Q: What are the two sequences?

A: The target, an excinuclease ATPase subunit from Gammaproteobacteria: MKRILTTTLLILLLASPLAQARDTRLELSLQELVDSPQAKEVGIDGSVKFYLAGQSHPAVASRMSEDMANRKTNAANKSDEEACRWVTLGILKAFQDKAKAQGANAVIDMYSYYRQKEFKSPTSYECYAGTFVAGVALKGTYARIGK

The starting minibinder: QEMSEDAFFFFMALAVEAQERGERVSPEELLERAFEQAEQGRIEAVLSPAAQRMQEKFISIFDEIDRNQSGRLSRREMRRMLPRIERMLRELQQ

Backbone model:
Amino acid sequence: MKRILTTTLLILLLASPLAQARDTRLELSLQELVDSPQAKEVGIDGSVKFYLAGQSHPAVASRMSEDMANRKTNAANKSDEEACRWVTLGILKAFQDKAKAQGANAVIDMYSYYRQKEFKSPTSYECYAGTFVAGVALKGTYARIGK
Amino acid sequence: QEMSEDAFFFFMALAVEAQERGERVSPEELLERAFEQAEQGRIEAVLSPAAQRMQEKFISIFDEIDRNQSGRLSRREMRRMLPRIERMLRELQQ
């Protein structure tokens, strides 16, 4: 009786729509994200400029503190790219708010730092997406830059 | 043997569902099932409504256990944390 129930449960689980555990790496354009309608929707308004490490920017008048944000979001009902974009927008909004609070107009030298691993690109950030969760970690330095 | 974040979510979803049904299934049995199914690539992609409501808490719990930020949890780490996970689940159902 117990063996029959166990076998039946295993058979039913095998018949269900299943997915593999995964941890897919995406490399995505930061500038495309900042320029997107979704950025405007979450309140990224251009008052703070975002620059990746190796990306050109105006001259730095003053450097302030480095910051880091590590965020994850629900990916279960989203494409990998969609989940990655939303979690990154949350980080950018938080960086914008903190920059404004300390008189910065830019976040410079940004790079990915997910699971304590550096990824530096002058165009892209790194995101890891699974079936249920997507995650991004970014470091950046608050600064005042010239026009 | 290590558990990925996807497999951890699957384990937590199984635990929430068992608790909602009033099932008296040992956490160790649920953990072993989750390890087995994750290794076989047999993770259910659609969460129950109860599990969907708790996804942010699953993220928080995973990050608390994964102190070295490896993205993976050992079987030993999970066993050590089972009583704490059980308490959190009971509190969330209350």

Q: Where do they meet?

A: The binder's first helix lies against target residues G130 to V133, a binder loop reaches A19, A21 and F132, and the third helix covers the strand from K72 to N74. All structures and outcomes here are computed predictions, with no binding measurements behind them.

Q: What does I to L at binder position 43 do?

A: This loop isoleucine rests on target A21 and F132, with a backbone hydrogen bond to A19. The candidate is predicted to bind worse and has no reliable placement. Isoleucine's branch near the backbone may help shape the loop.

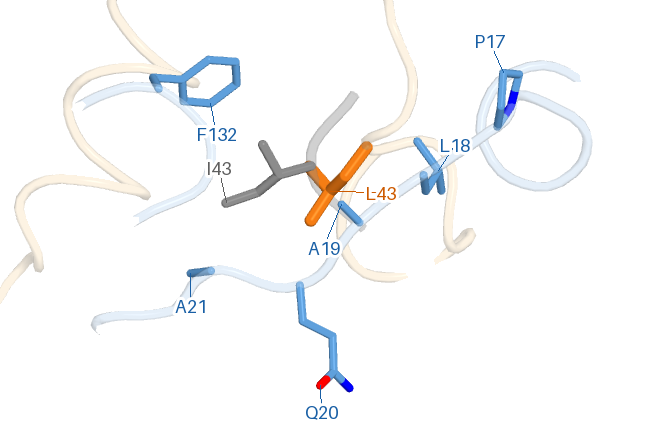
I to L at 43 near target A21 and F132, with the old side chain gray, the new orange and the target blue. Here and below, any dashes link polar atoms that lie close in one sampled model; the text goes by what most predictions agree on, which may be fewer bonds.

Q: How about A to L at position 7 with G to N at 71?

A: A7, in the first helix, has no lasting contact, and loop residue G71 grazes target R115. Predicted affinity increases, making this the current lead. The binder shifts, L7 meets target A19 and Q20, and N71 hydrogen-bonds to N70 and K72 while lying against Y114. Either substitution could be responsible.

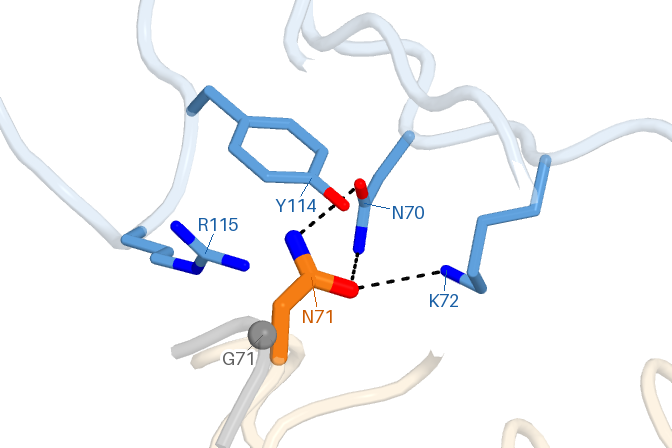
G to N at 71 beside target N70, K72 and Y114.

Q: And A to P at 45, E to P at 56 and R to L at 72?

A: All three make glancing contacts: A45 with target T131 and F132, E56 with N74, R72 with L18 and R115. The candidate ranks worse. Binder L72 settles against target R115, but P56 loses its contact, and proline may distort the third helix.

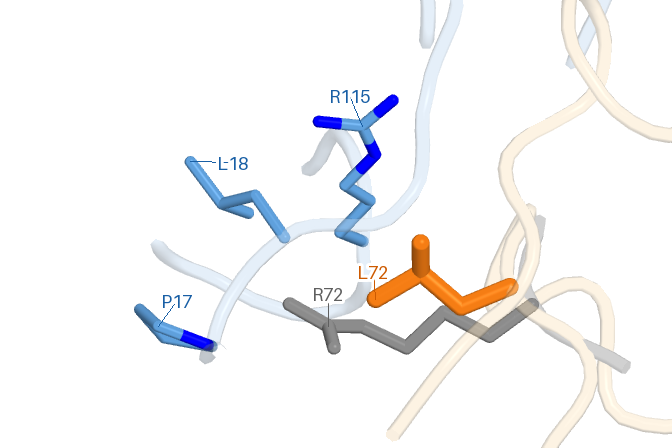
R to L at 72 near target L18 and R115.

Q: What about F to H at 10, E to Y at 44 and L to Q at 47?

A: Binder F10 and L47 lie against target F132, which E44 only brushes. The set is predicted to impair binding. Q47 keeps its contact, while H10 and Y44 just skim the target. Surrounding a phenylalanine with more polar groups probably weakens hydrophobic packing.

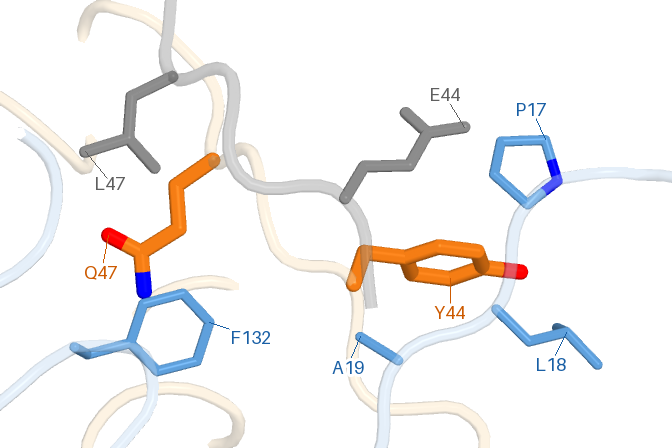
E to Y at 44 and L to Q at 47 around target F132.

Q: What comes of E to A at 5 with F to V at 9?

A: In the first helix, E5 touches target K72 and V133, hydrogen-bonds to Y114 and forms a salt bridge with R115. F9 covers F132 and V133. Predicted affinity is essentially unchanged, so the current lead stays. Both smaller residues still reach V133, and A5 gives up the polar bonds. Gains and losses may cancel.

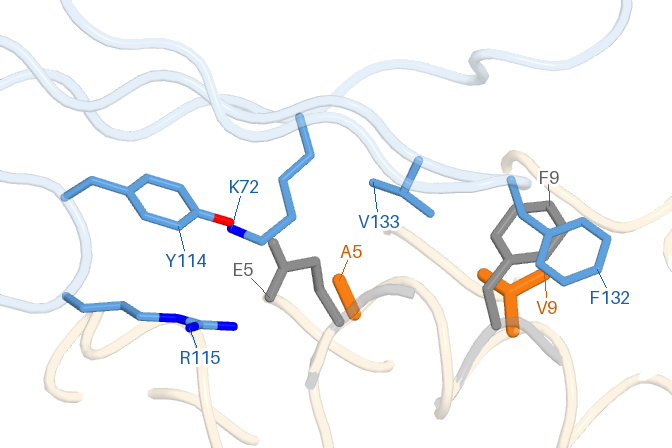
E to A at 5 and F to V at 9 near target K72, F132 and V133.

Q: And N to R at 71?

A: The asparagine bonds to target N70 and K72 and leans on Y114. This candidate is predicted to bind far worse, and no dependable pose emerges. Arginine is probably too long for those bonds, and it brings positive charge near target K72 and R115.

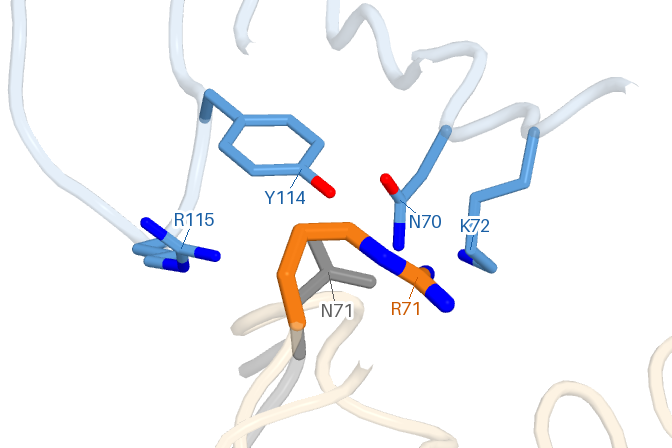
N to R at 71 among target N70, K72, Y114 and R115.

Q: What about Q to K at 1, D to F at 6 and I to L at 59?

A: Binder Q1 touches target A19, D6 hydrogen-bonds to the backbone of T131 through V133, and I59 rests on K72 and T73. Predicted affinity decreases sharply, and the placement is uncertain. Phenylalanine cannot supply the aspartate's bonds, a plausible cause, though the other substitutions may contribute.

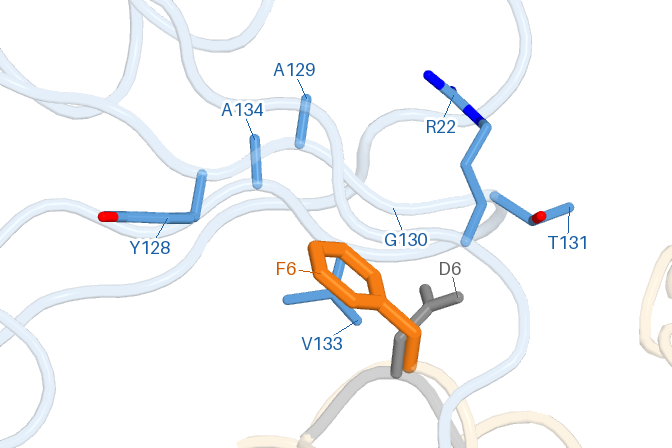
D to F at 6 beside target G130, T131 and V133.

Q: How do I to G at 43, A to I at 45 and F to M at 62 fare?

A: I43 contacts target A21 and F132, A45 brushes T131 and F132, and F62, in the third helix, lies against K72. The candidate ranks far worse, with no convincing pose. Glycine may loosen the loop, or isoleucine may crowd it.

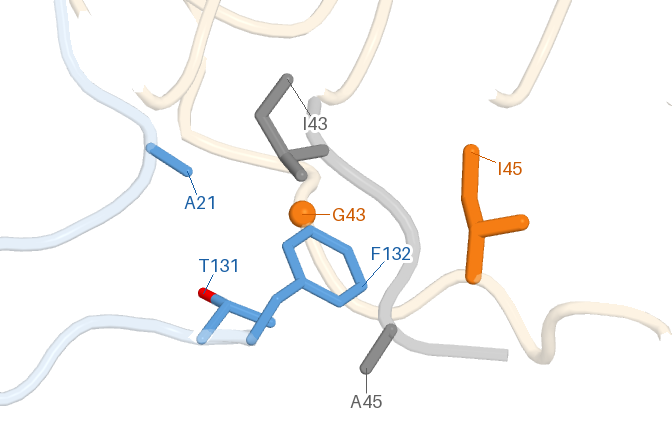
I to G at 43 and A to I at 45 near target A21, T131 and F132.

Q: And L to V at 7, F to N at 62 and R to F at 72?

A: L7 meets target A19 and Q20, F62 meets K72, and binder R72 grazes L18 and R115. Together the substitutions are predicted to impair binding greatly. Binder F72 reaches target R115 and N62 still touches K72, but V7 loses contact. Reduced hydrophobic surface at 7 and 62 could explain it.

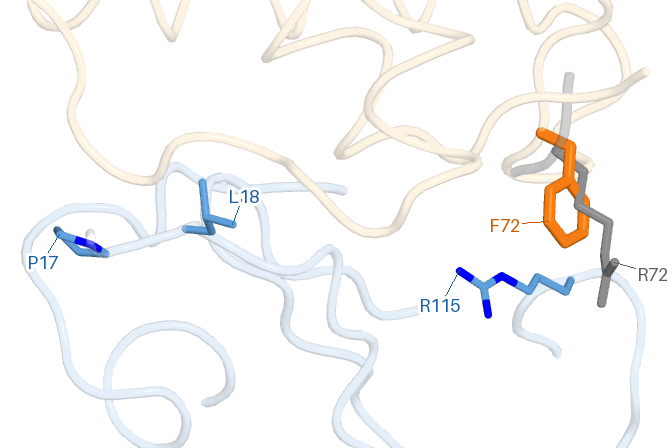
R to F at 72 near target L18 and R115.

Q: What happens with F to L at 9, L to F at 47 and E to P at 56?

A: F9 and L47 both press on target F132, and E56 skims N74. The candidate is predicted to bind much worse, and its position is unresolved. Crowding at F132 or proline in the helix might be responsible.

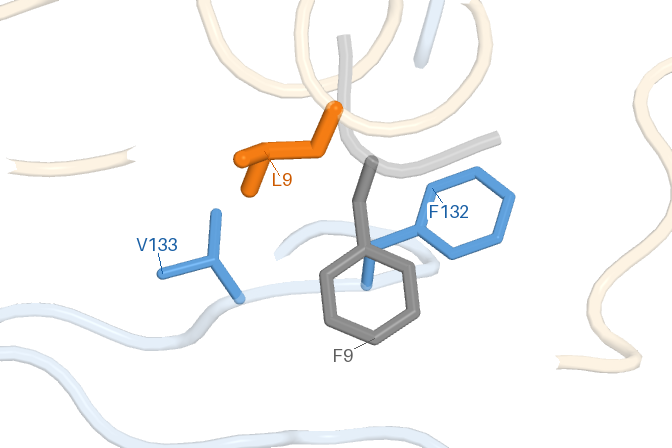
F to L at 9 beside target F132 and V133.

Q: What of E to Y at 5, I to F at 43 and R to I at 72?

A: E5 bonds to target Y114 and R115, I43 sits on A21 and F132, and binder R72 has only marginal contacts. This ranks far worse, without a reliable pose. The two new rings may be too bulky.

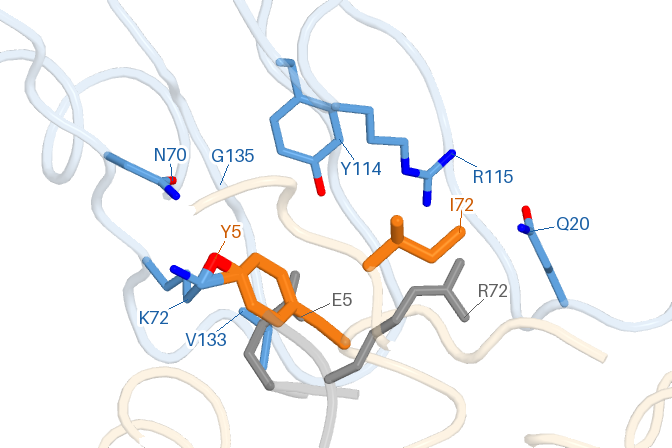
E to Y at 5 and R to I at 72 near target K72, Y114 and R115.

Q: And F to V at 9 alone?

A: The phenylalanine spans target F132 and V133. The substitution is predicted to improve binding and enters the current lead. V9 keeps the F132 contact as the binder shifts. E5 trades target Y114 and R115 for a salt bridge with K72, and A45 gains a backbone bond to P17. The smaller side chain may let the helix seat better.

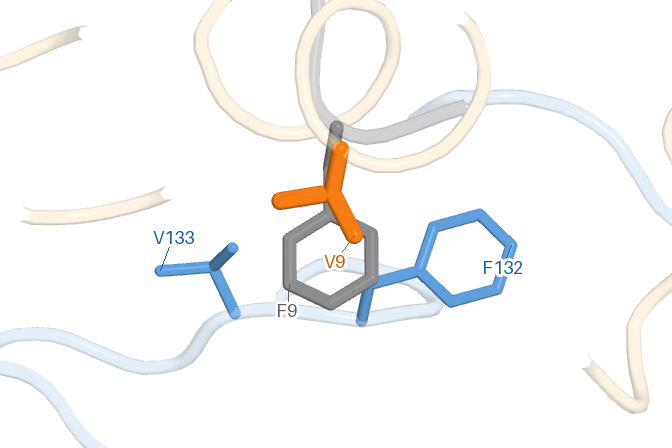
F to V at 9 beside target F132 and V133.

Q: What about E to A at 5, E to S at 44 and Q to I at 55?

A: E5 pairs with target K72 and touches V133, E44 brushes P17, L18 and F132, and Q55 hydrogen-bonds to N74. Predicted affinity increases, and all three carry forward. A5 still touches K72 and V133, S44 grazes F132, and I55 lies against N74. With the pose shifted, binder E56, I59 and F62 gain contacts along that strand, which may outweigh the lost polar bonds.

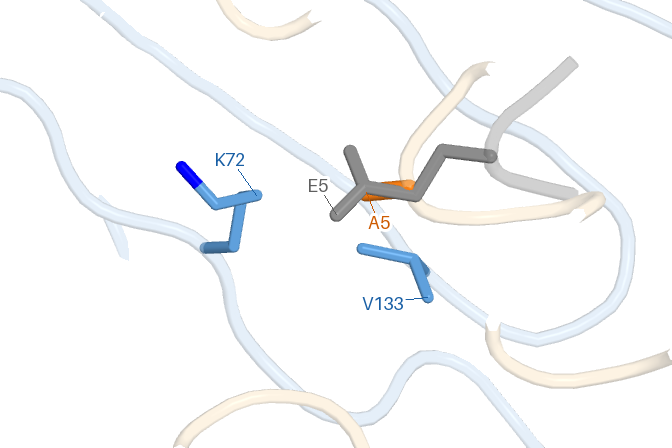
E to A at 5 near target K72 and V133.

Q: And D to N at 6, P to L at 27 and R to L at 72?

A: D6 bonds to the target backbone from T131 to V133, P27 in the second helix has no regular contact, and binder R72 skims R115. The candidate ranks better and becomes the current lead. N6 preserves those bonds, L27 stays clear of the target, and L72 rests on R115. Removing positive charge beside R115 may help, but the same substitution appeared in a set that ranked worse, so credit is uncertain.

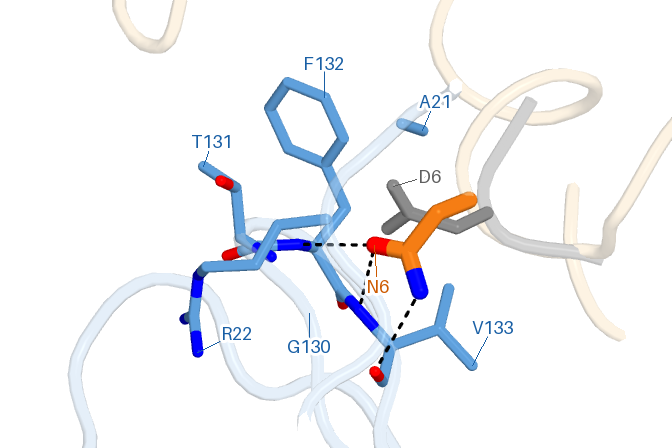
D to N at 6 beside target T131, F132 and V133.

Q: What do S to H at 70, N to L at 71 and L to F at 72 do?

A: In this binder loop, S70 grazes target R115 and Q116, N71 bonds to N70 and K72, and L72 touches R115. Predicted affinity decreases steeply. In a shifted pose, H70 and F72 contact target R115, while L71 reaches Y114, Y128 and V133, among others. That broader contact apparently cannot replace the asparagine's hydrogen bonds, though all three substitutions may matter.

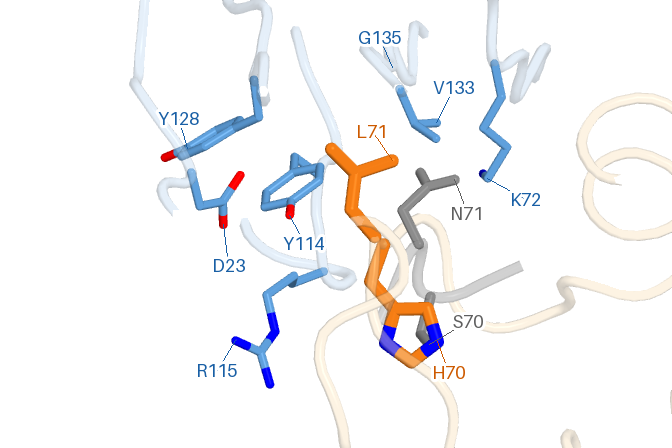
S to H at 70 and N to L at 71 near target K72, Y114 and R115.

Q: Which design ranks best overall?

A: The current lead, with A5, N6, L7, V9, L27, S44, I55, N71 and L72 as its substitutions. It is predicted to bind far better than the start, with a confidently modelled interface: QEMSANLFVFFMALAVEAQERGERVSLEELLERAFEQAEQGRISAVLSPAAQRMIEKFISIFDEIDRNQSNLLSRREMRRMLPRIERMLRELQQ

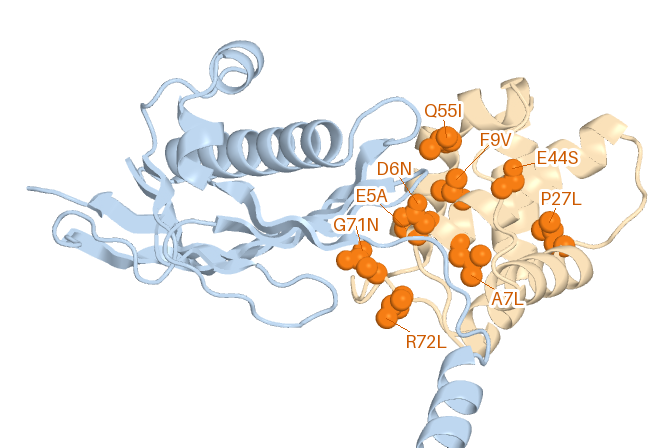
The final complex, with the target pale blue, the binder pale orange and substituted side chains as orange spheres.

Q: What does this target want from a binder?

A: The predictions favor compact hydrophobic residues around target F132 and V133, supplied by binder A5, V9 and L47, and a short polar side chain at 6 that bonds to the adjacent target backbone. Along target K72 to N74, they favor packing from binder I55, I59 and F62, a hydrogen bond from E56 and a salt bridge from D63. In the following loop, they favor asparagine at 71 to bond with target N70 and K72, with leucine at 72 fitting against R115.

The clearest things to avoid are arginine at 71 and leucine at 43, each unfavorable alone. More tentatively, because they came with other substitutions, the predictions disfavor aromatic rings at 5, 6 and 72, proline at 56 and polar replacements for the residues that pack around target F132.